Researcher: The target is small ribosomal subunit protein bS20 from Lactobacillus delbrueckii subsp. bulgaricus.

Target sequence: MPQIKSAIKRVKTQAVANERNAAQLSTMRTAVKKFKAAQAAGADNASELYVAAIRELDKAASKGLIHKNKATRDKSRLAKLAK

Starting minibinder: SSERERRRIIRLLENLVRRLRRIRRRSPYRDEIDELIRVIERFVRNFERAARRSGDYSRVLRNAYRAYDTAARAVEELEAAASD

A model of the two together, with the target as the first chain:
Amino acid sequence: MPQIKSAIKRVKTQAVANERNAAQLSTMRTAVKKFKAAQAAGADNASELYVAAIRELDKAASKGLIHKNKATRDKSRLAKLAK
Amino acid sequence: SSERERRRIIRLLENLVRRLRRIRRRSPYRDEIDELIRVIERFVRNFERAARRSGDYSRVLRNAYRAYDTAARAVEELEAAASD
């Protein structure tokens, strides 16, 4: 039945999209976590990790994976930690 | 709340699997039913992982409702075919 095969294909497509979205969000969260750990430890690379975390937050917002307002709030929190 | 919505969509998807299993033996479309079950169950696991990773994950939830709507229409058609 064409409708059944079409439904199977669409559910598979949505599963692939969710896996991609989850991986991209995981990358963003990992970058934020790495900066926070480096900052708390006083590591020499904390400044580089801060820039990477900001970049990942902006990328996720640009792709619509997180709301722009969430990205703005999270960047503000990271900036306070970086001082 | 996002947690309430997550549990609701998982229950809806699992109900589709139960409905498919109920009609499977009498259906002329057993292979398609079996694949739809596998795909739905994989989607649920994927969705649960995405939820754990994401925090506030409105796109992931929206995609889950789209998958449910598409699958539910197919289940309704398969049930209709099996009731003859």

Modeller: Every structure and change in binding here is predicted rather than measured.

Researcher: What does Glu35→Asp/Phe43→Tyr/Ala74→Ser do to the binder? Glu35 touches target Ile8 and forms a salt bridge with Lys12, Phe43 rests on target Gln14 and Ala15, and Ala74 grazes target Ala7.

Modeller: The mutant is predicted to bind much worse. It has no reliable placement on the target, so contacts cannot show which replacement is responsible.

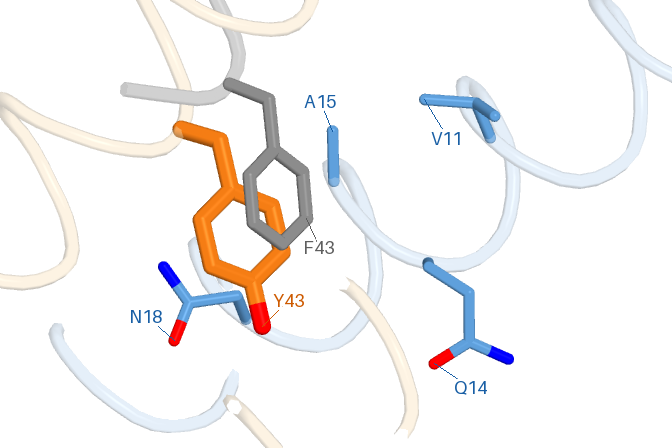
Phe43→Tyr, old side chain gray and new orange, with target Val11, Gln14, Ala15 and Asn18 in blue. These views use one predicted model apiece and draw its polar contacts as dashes; the text follows the consensus of the predictions, so the two can differ.

Researcher: And Phe43→Gln/Ala50→Gln/Ala74→Tyr? Two positions recur, while Ala50 lightly brushes target Asn18 and Ala22.

Modeller: This is expected to be a far weaker binder, with no dependable pose. Losing an aromatic ring or enlarging two alanines could spoil the fit.

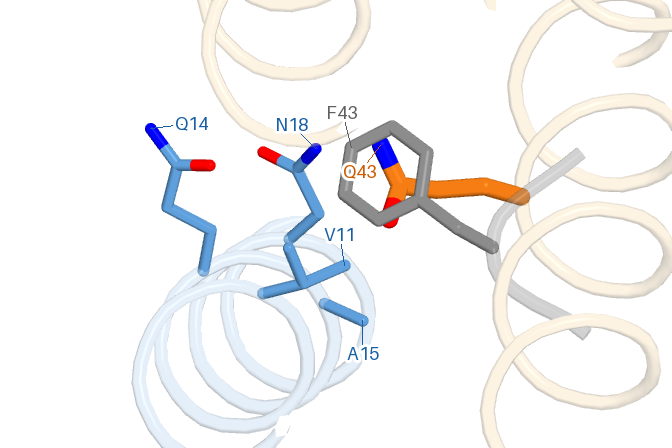
Phe43→Gln with target Val11, Gln14, Ala15 and Asn18.

Researcher: What about Val39→Phe/Ser54→Val/Thr70→Leu? On the target, Val39 meets Val11 and Lys12, Ser54 meets Leu25, and Thr70 meets Ala7 and Arg10.

Modeller: It is predicted to bind worse, and its position is uncertain. All three side chains grow, so crowding is possible.

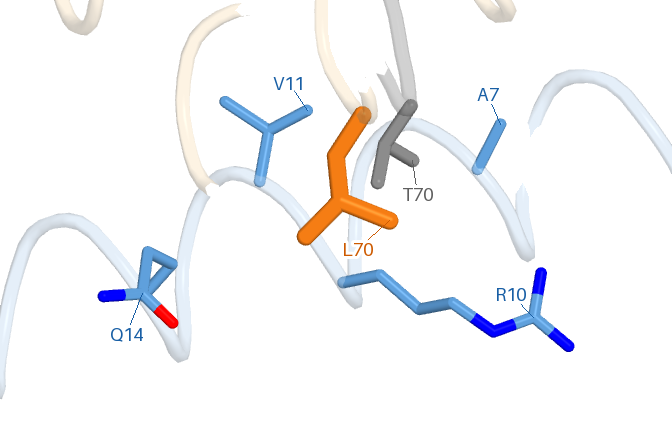
Thr70→Leu with target Ala7, Arg10, Val11 and Gln14.

Researcher: How does Tyr29→Phe/Ala71→Gly/Ala74→Tyr fare? Tyr29 touches target Met1, while Ala71 and Ala74 just reach target Val11 and Ala7, respectively.

Modeller: Much worse binding is predicted, without a trustworthy pose. Glycine may loosen the binder's third helix, and tyrosine may be too bulky at 74.

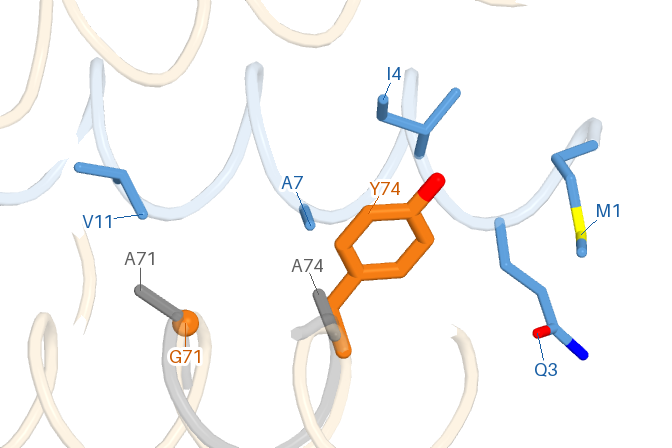
Ala74→Tyr/Ala71→Gly with target Ile4, Ala7 and Val11.

Researcher: And Glu32→Asp/Val39→Leu/Ala67→Ser? In the second helix, Glu32 contacts target Ile4, and Val39 target Val11 and Lys12. In the third, Ala67 contacts target Gln14.

Modeller: This is expected to be a much stronger binder and becomes the best design so far. The pose shifts. Asp32 keeps target Ile4 and adds Ile8 and a salt bridge to Lys5, Leu39 keeps valine's partners, and Ser67 hydrogen-bonds to target Asn18. The new polar pairings and leucine's longer reach may outweigh lost salt bridges to target Lys12 and Glu19, though no replacement can be credited alone.

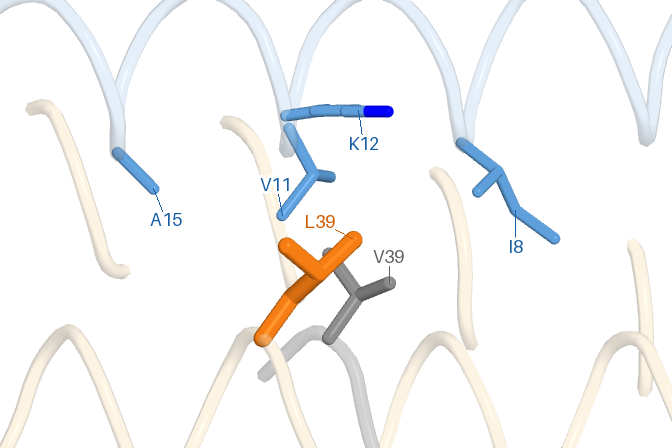
Val39→Leu with target Ile8, Val11, Lys12 and Ala15.

Researcher: From there, what about Asp56→Leu/Ser67→Leu/Leu78→Met? Asp56 skims target His67, Ser67 has that hydrogen bond, and Leu78 lies against target Ile4.

Modeller: Predicted binding is about the same, so these are not kept. In a shifted pose, Leu56 has no steady partner, Met78 retains target Ile4, and Leu67 meets target Val11, Gln14 and Ala15. Nonpolar contact may compensate for the lost hydrogen bond.

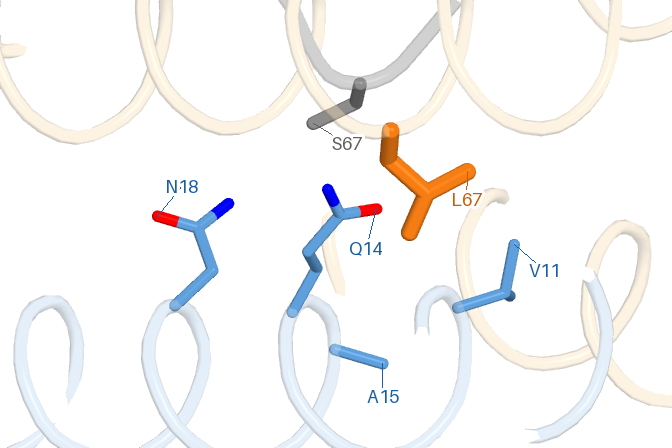
Ser67→Leu with target Val11, Gln14, Ala15 and Asn18.

Researcher: And Asp56→His alone, in the binder loop beside target His67?

Modeller: The mutant is predicted to bind worse. His56 finds no lasting contact, the pose moves, and binder Phe43 leaves target Val11. Aspartate's size or charge may help position this loop.

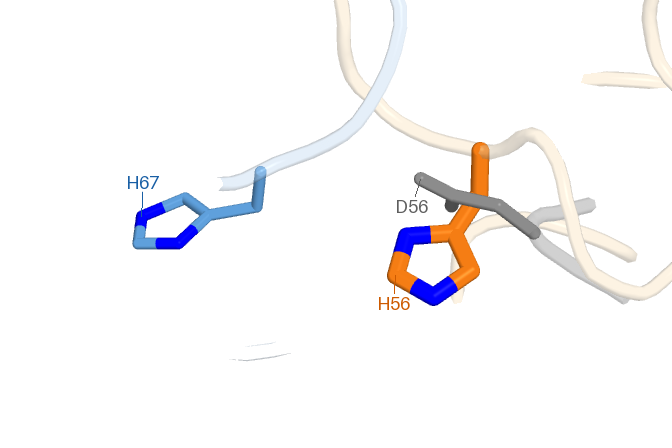
Asp56→His with target His67.

Researcher: What does Arg59→Ile do? This third-helix arginine hydrogen-bonds to the backbone of target Gly64 and Leu65 and leans on Leu65.

Modeller: It is predicted to bind better and is carried forward. Ile59 settles against target Ile66 and His67, and binder Asp56 makes fuller contact with that histidine. A compact hydrophobic side chain probably suits this target loop better than a flexible, charged one.

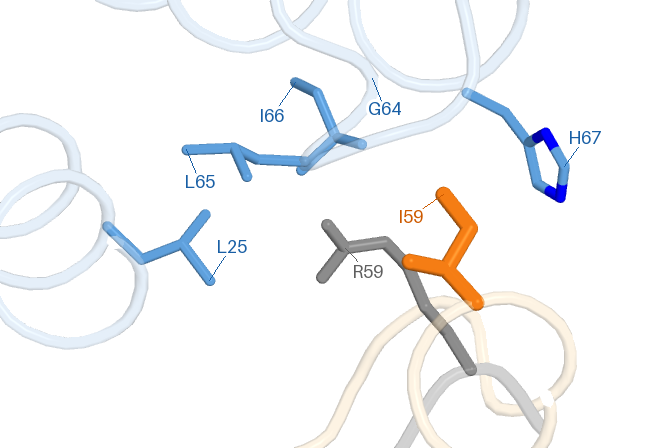
Arg59→Ile with target Gly64, Leu65, Ile66 and His67.

Researcher: How about Ala74→Leu, where alanine now rests on target Ala7?

Modeller: A far weaker binder is expected. Leu74 reaches target Ile4, Ala7 and Ile8, but binder Leu39 and Phe43 both lose target Val11. The extra bulk may wedge the helices apart, gaining local contacts at the expense of central ones. That could also apply to tyrosine here, though it would not explain the serine-containing mutant.

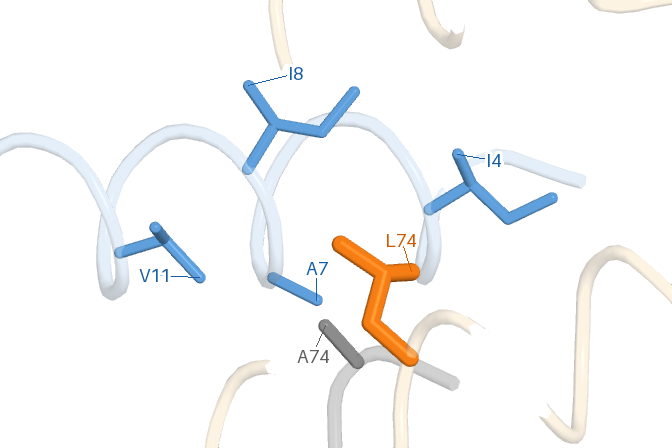
Ala74→Leu with target Ile4, Ala7, Ile8 and Val11.

Researcher: And Leu36→Ile, at a second-helix position touching target Val11?

Modeller: Worse binding is predicted. Ile36 adds target Ile8, but binder Tyr29, Asp32 and Glu35 lose their respective contacts with target Met1, Ile4 and Ile8. Branching nearer the backbone may disturb the neighbours' fit.

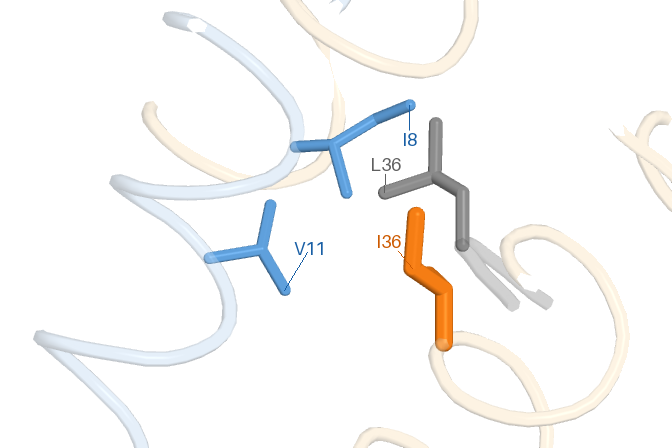
Leu36→Ile with target Ile8 and Val11.

Researcher: What about Ser2→Leu/Ile9→Val/Leu13→Tyr? None of these first-helix residues consistently touches the target.

Modeller: This mutant is expected to be a stronger binder and becomes the best design so far. The new residues make no steady target contact either. Binder Asn46 trades a hydrogen bond to target Glu19 for contact with Asn18, but the contacts do not explain the gain.

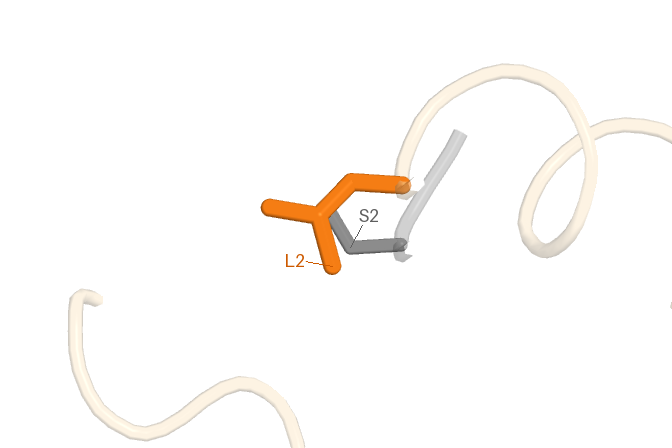
Ser2→Leu, with no target residue near enough to draw.

Researcher: How does Tyr29→Ser/Asp56→Asn/Ile59→Arg fare? On the target, Tyr29 covers Met1 and Ile4, Asp56 touches His67, and Ile59 touches Ile66 and His67.

Modeller: It is predicted to bind worse. Ser29 hardly reaches target Ile4, Asn56 hydrogen-bonds to the backbone of target Gly64, and Arg59 returns to target Gly64 and Leu65. Lost hydrophobic contact plausibly outweighs the new polar bonding.

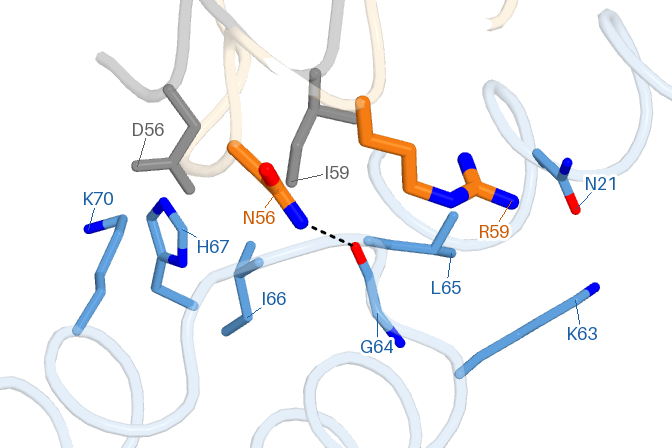
Ile59→Arg/Asp56→Asn with target Gly64, Leu65, Ile66 and His67.

Researcher: And Glu77→Val? Late in the third helix, this glutamate only brushes target Gln3, Ile4 and Ala7.

Modeller: Expected binding is essentially unchanged, so glutamate stays. Val77 sits against target Gln3 and Ile4, perhaps too near the interface's edge to matter.

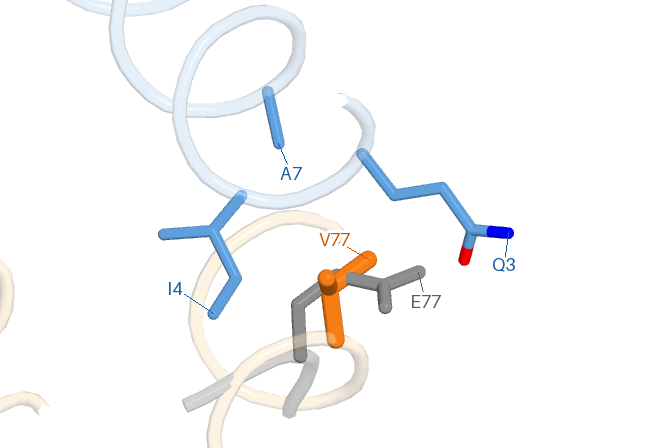
Glu77→Val with target Gln3, Ile4 and Ala7.

Researcher: What about Tyr29→Arg/Asp56→Ala/Thr70→Asn? Tyr29 contacts target Met1 and Ile4, Asp56 target His67, and Thr70 target Arg10 and Val11.

Modeller: The prediction is a much weaker binder. Arg29 keeps target Ile4 but brings positive charge near Lys5, Ala56 and Asn70 make only glancing contacts, and binder Asn63 and Ser67 lose their hydrogen bonds to target Asn18. Repulsion and a looser fit may both contribute.

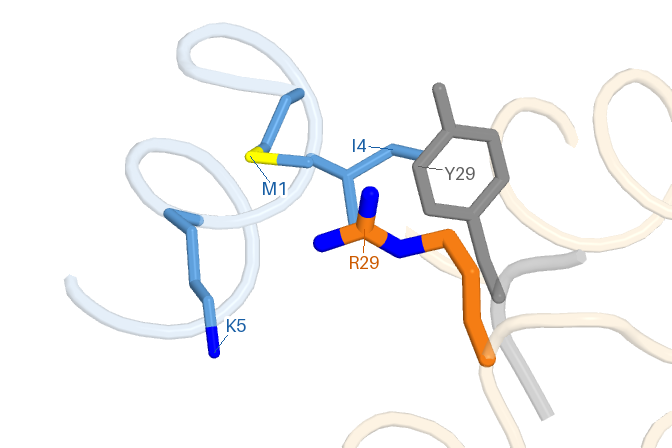
Tyr29→Arg with target Met1, Ile4 and Lys5.

Researcher: And Arg42→Gln/Arg53→Gln/Leu78→Tyr? Arg42 forms a salt bridge with target Glu19, Arg53 lies against the like-charged target Arg29, and Leu78 touches target Ile4.

Modeller: This one is predicted to bind worse. Gln53 hydrogen-bonds to target Arg29 and Tyr78 adds target Ile8, but Gln42 cannot keep the salt bridge, and binder Asp32 loses target Ile4. Those losses may dominate, although salt bridges gained elsewhere leave the cause unclear.

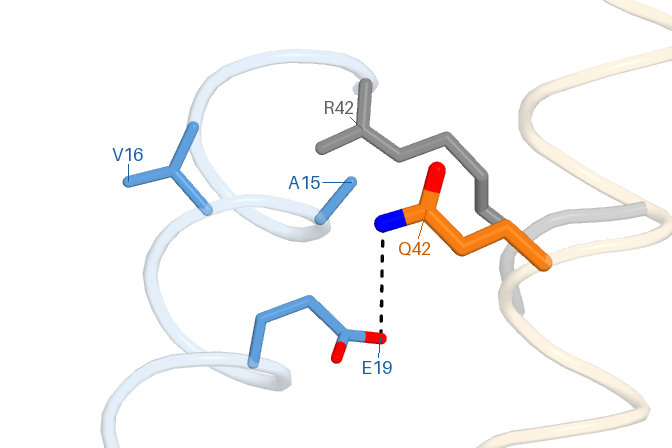
Arg42→Gln with target Ala15, Val16 and Glu19.

Researcher: What does Phe43→Tyr/Asn46→Thr/Ser67→His do? Phe43 spans target Val11, Gln14 and Ala15, while Asn46 touches target Asn18 and Ser67 hydrogen-bonds to it.

Modeller: It is predicted to bind far worse. His67 takes over phenylalanine's partners, Tyr43 moves to target Asn18, and Thr46 makes only faint contact. Binder positions 63 and 67 lose their hydrogen bonds to target Asn18. The larger polar rings probably disrupt both the hydrophobic fit and the bonding beside it.

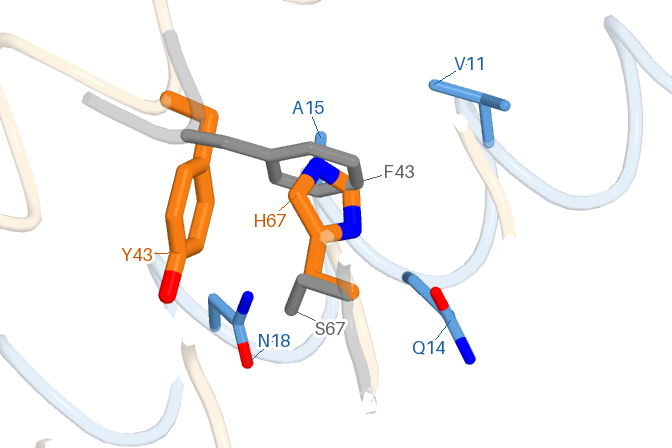
Ser67→His/Phe43→Tyr with target Val11, Gln14, Ala15 and Asn18.

Researcher: Which design is best overall?

Modeller: The one carrying Ser2→Leu/Ile9→Val/Leu13→Tyr/Glu32→Asp/Val39→Leu/Arg59→Ile/Ala67→Ser. Its interface is confidently modelled, and it is expected to be a much stronger binder than the start.

Final sequence: SLERERRRVIRLYENLVRRLRRIRRRSPYRDDIDELIRLIERFVRNFERAARRSGDYSIVLRNAYRSYDTAARAVEELEAAASD

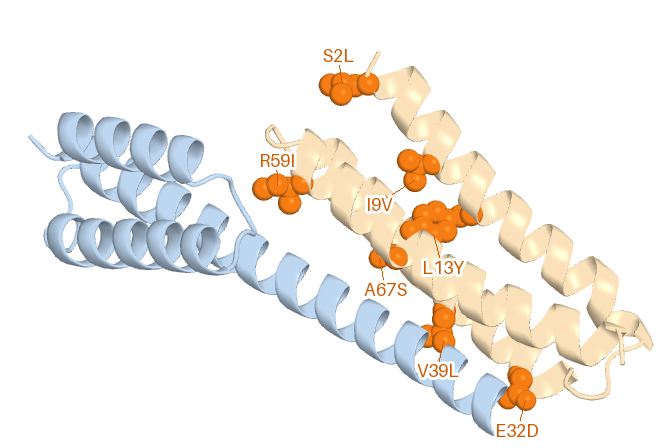
The final complex, target pale blue and binder pale orange, with side chains that differ from the start as orange spheres.

Researcher: What does this target want from a binder?

Modeller: The predictions favor a closely fitted hydrophobic face: binder Tyr29 and Leu78 on target Ile4, and binder Leu36, Leu39 and Phe43 around target Val11. Polar partners border it, with Asp32 pairing with target Lys5, Arg42 with target Glu19, and Asn63 and Ser67 with target Asn18, although leucine seems tolerable at 67.

Single replacements give the clearest evidence, favoring binder isoleucine over arginine at 59, alanine over leucine at 74, leucine over isoleucine at 36, and aspartate over histidine at 56. The other preferences rest on grouped replacements or modelled contacts. The predictions argue against bulk at 74 and, less certainly, against more polar side chains at 43 or positive charge beside target Lys5.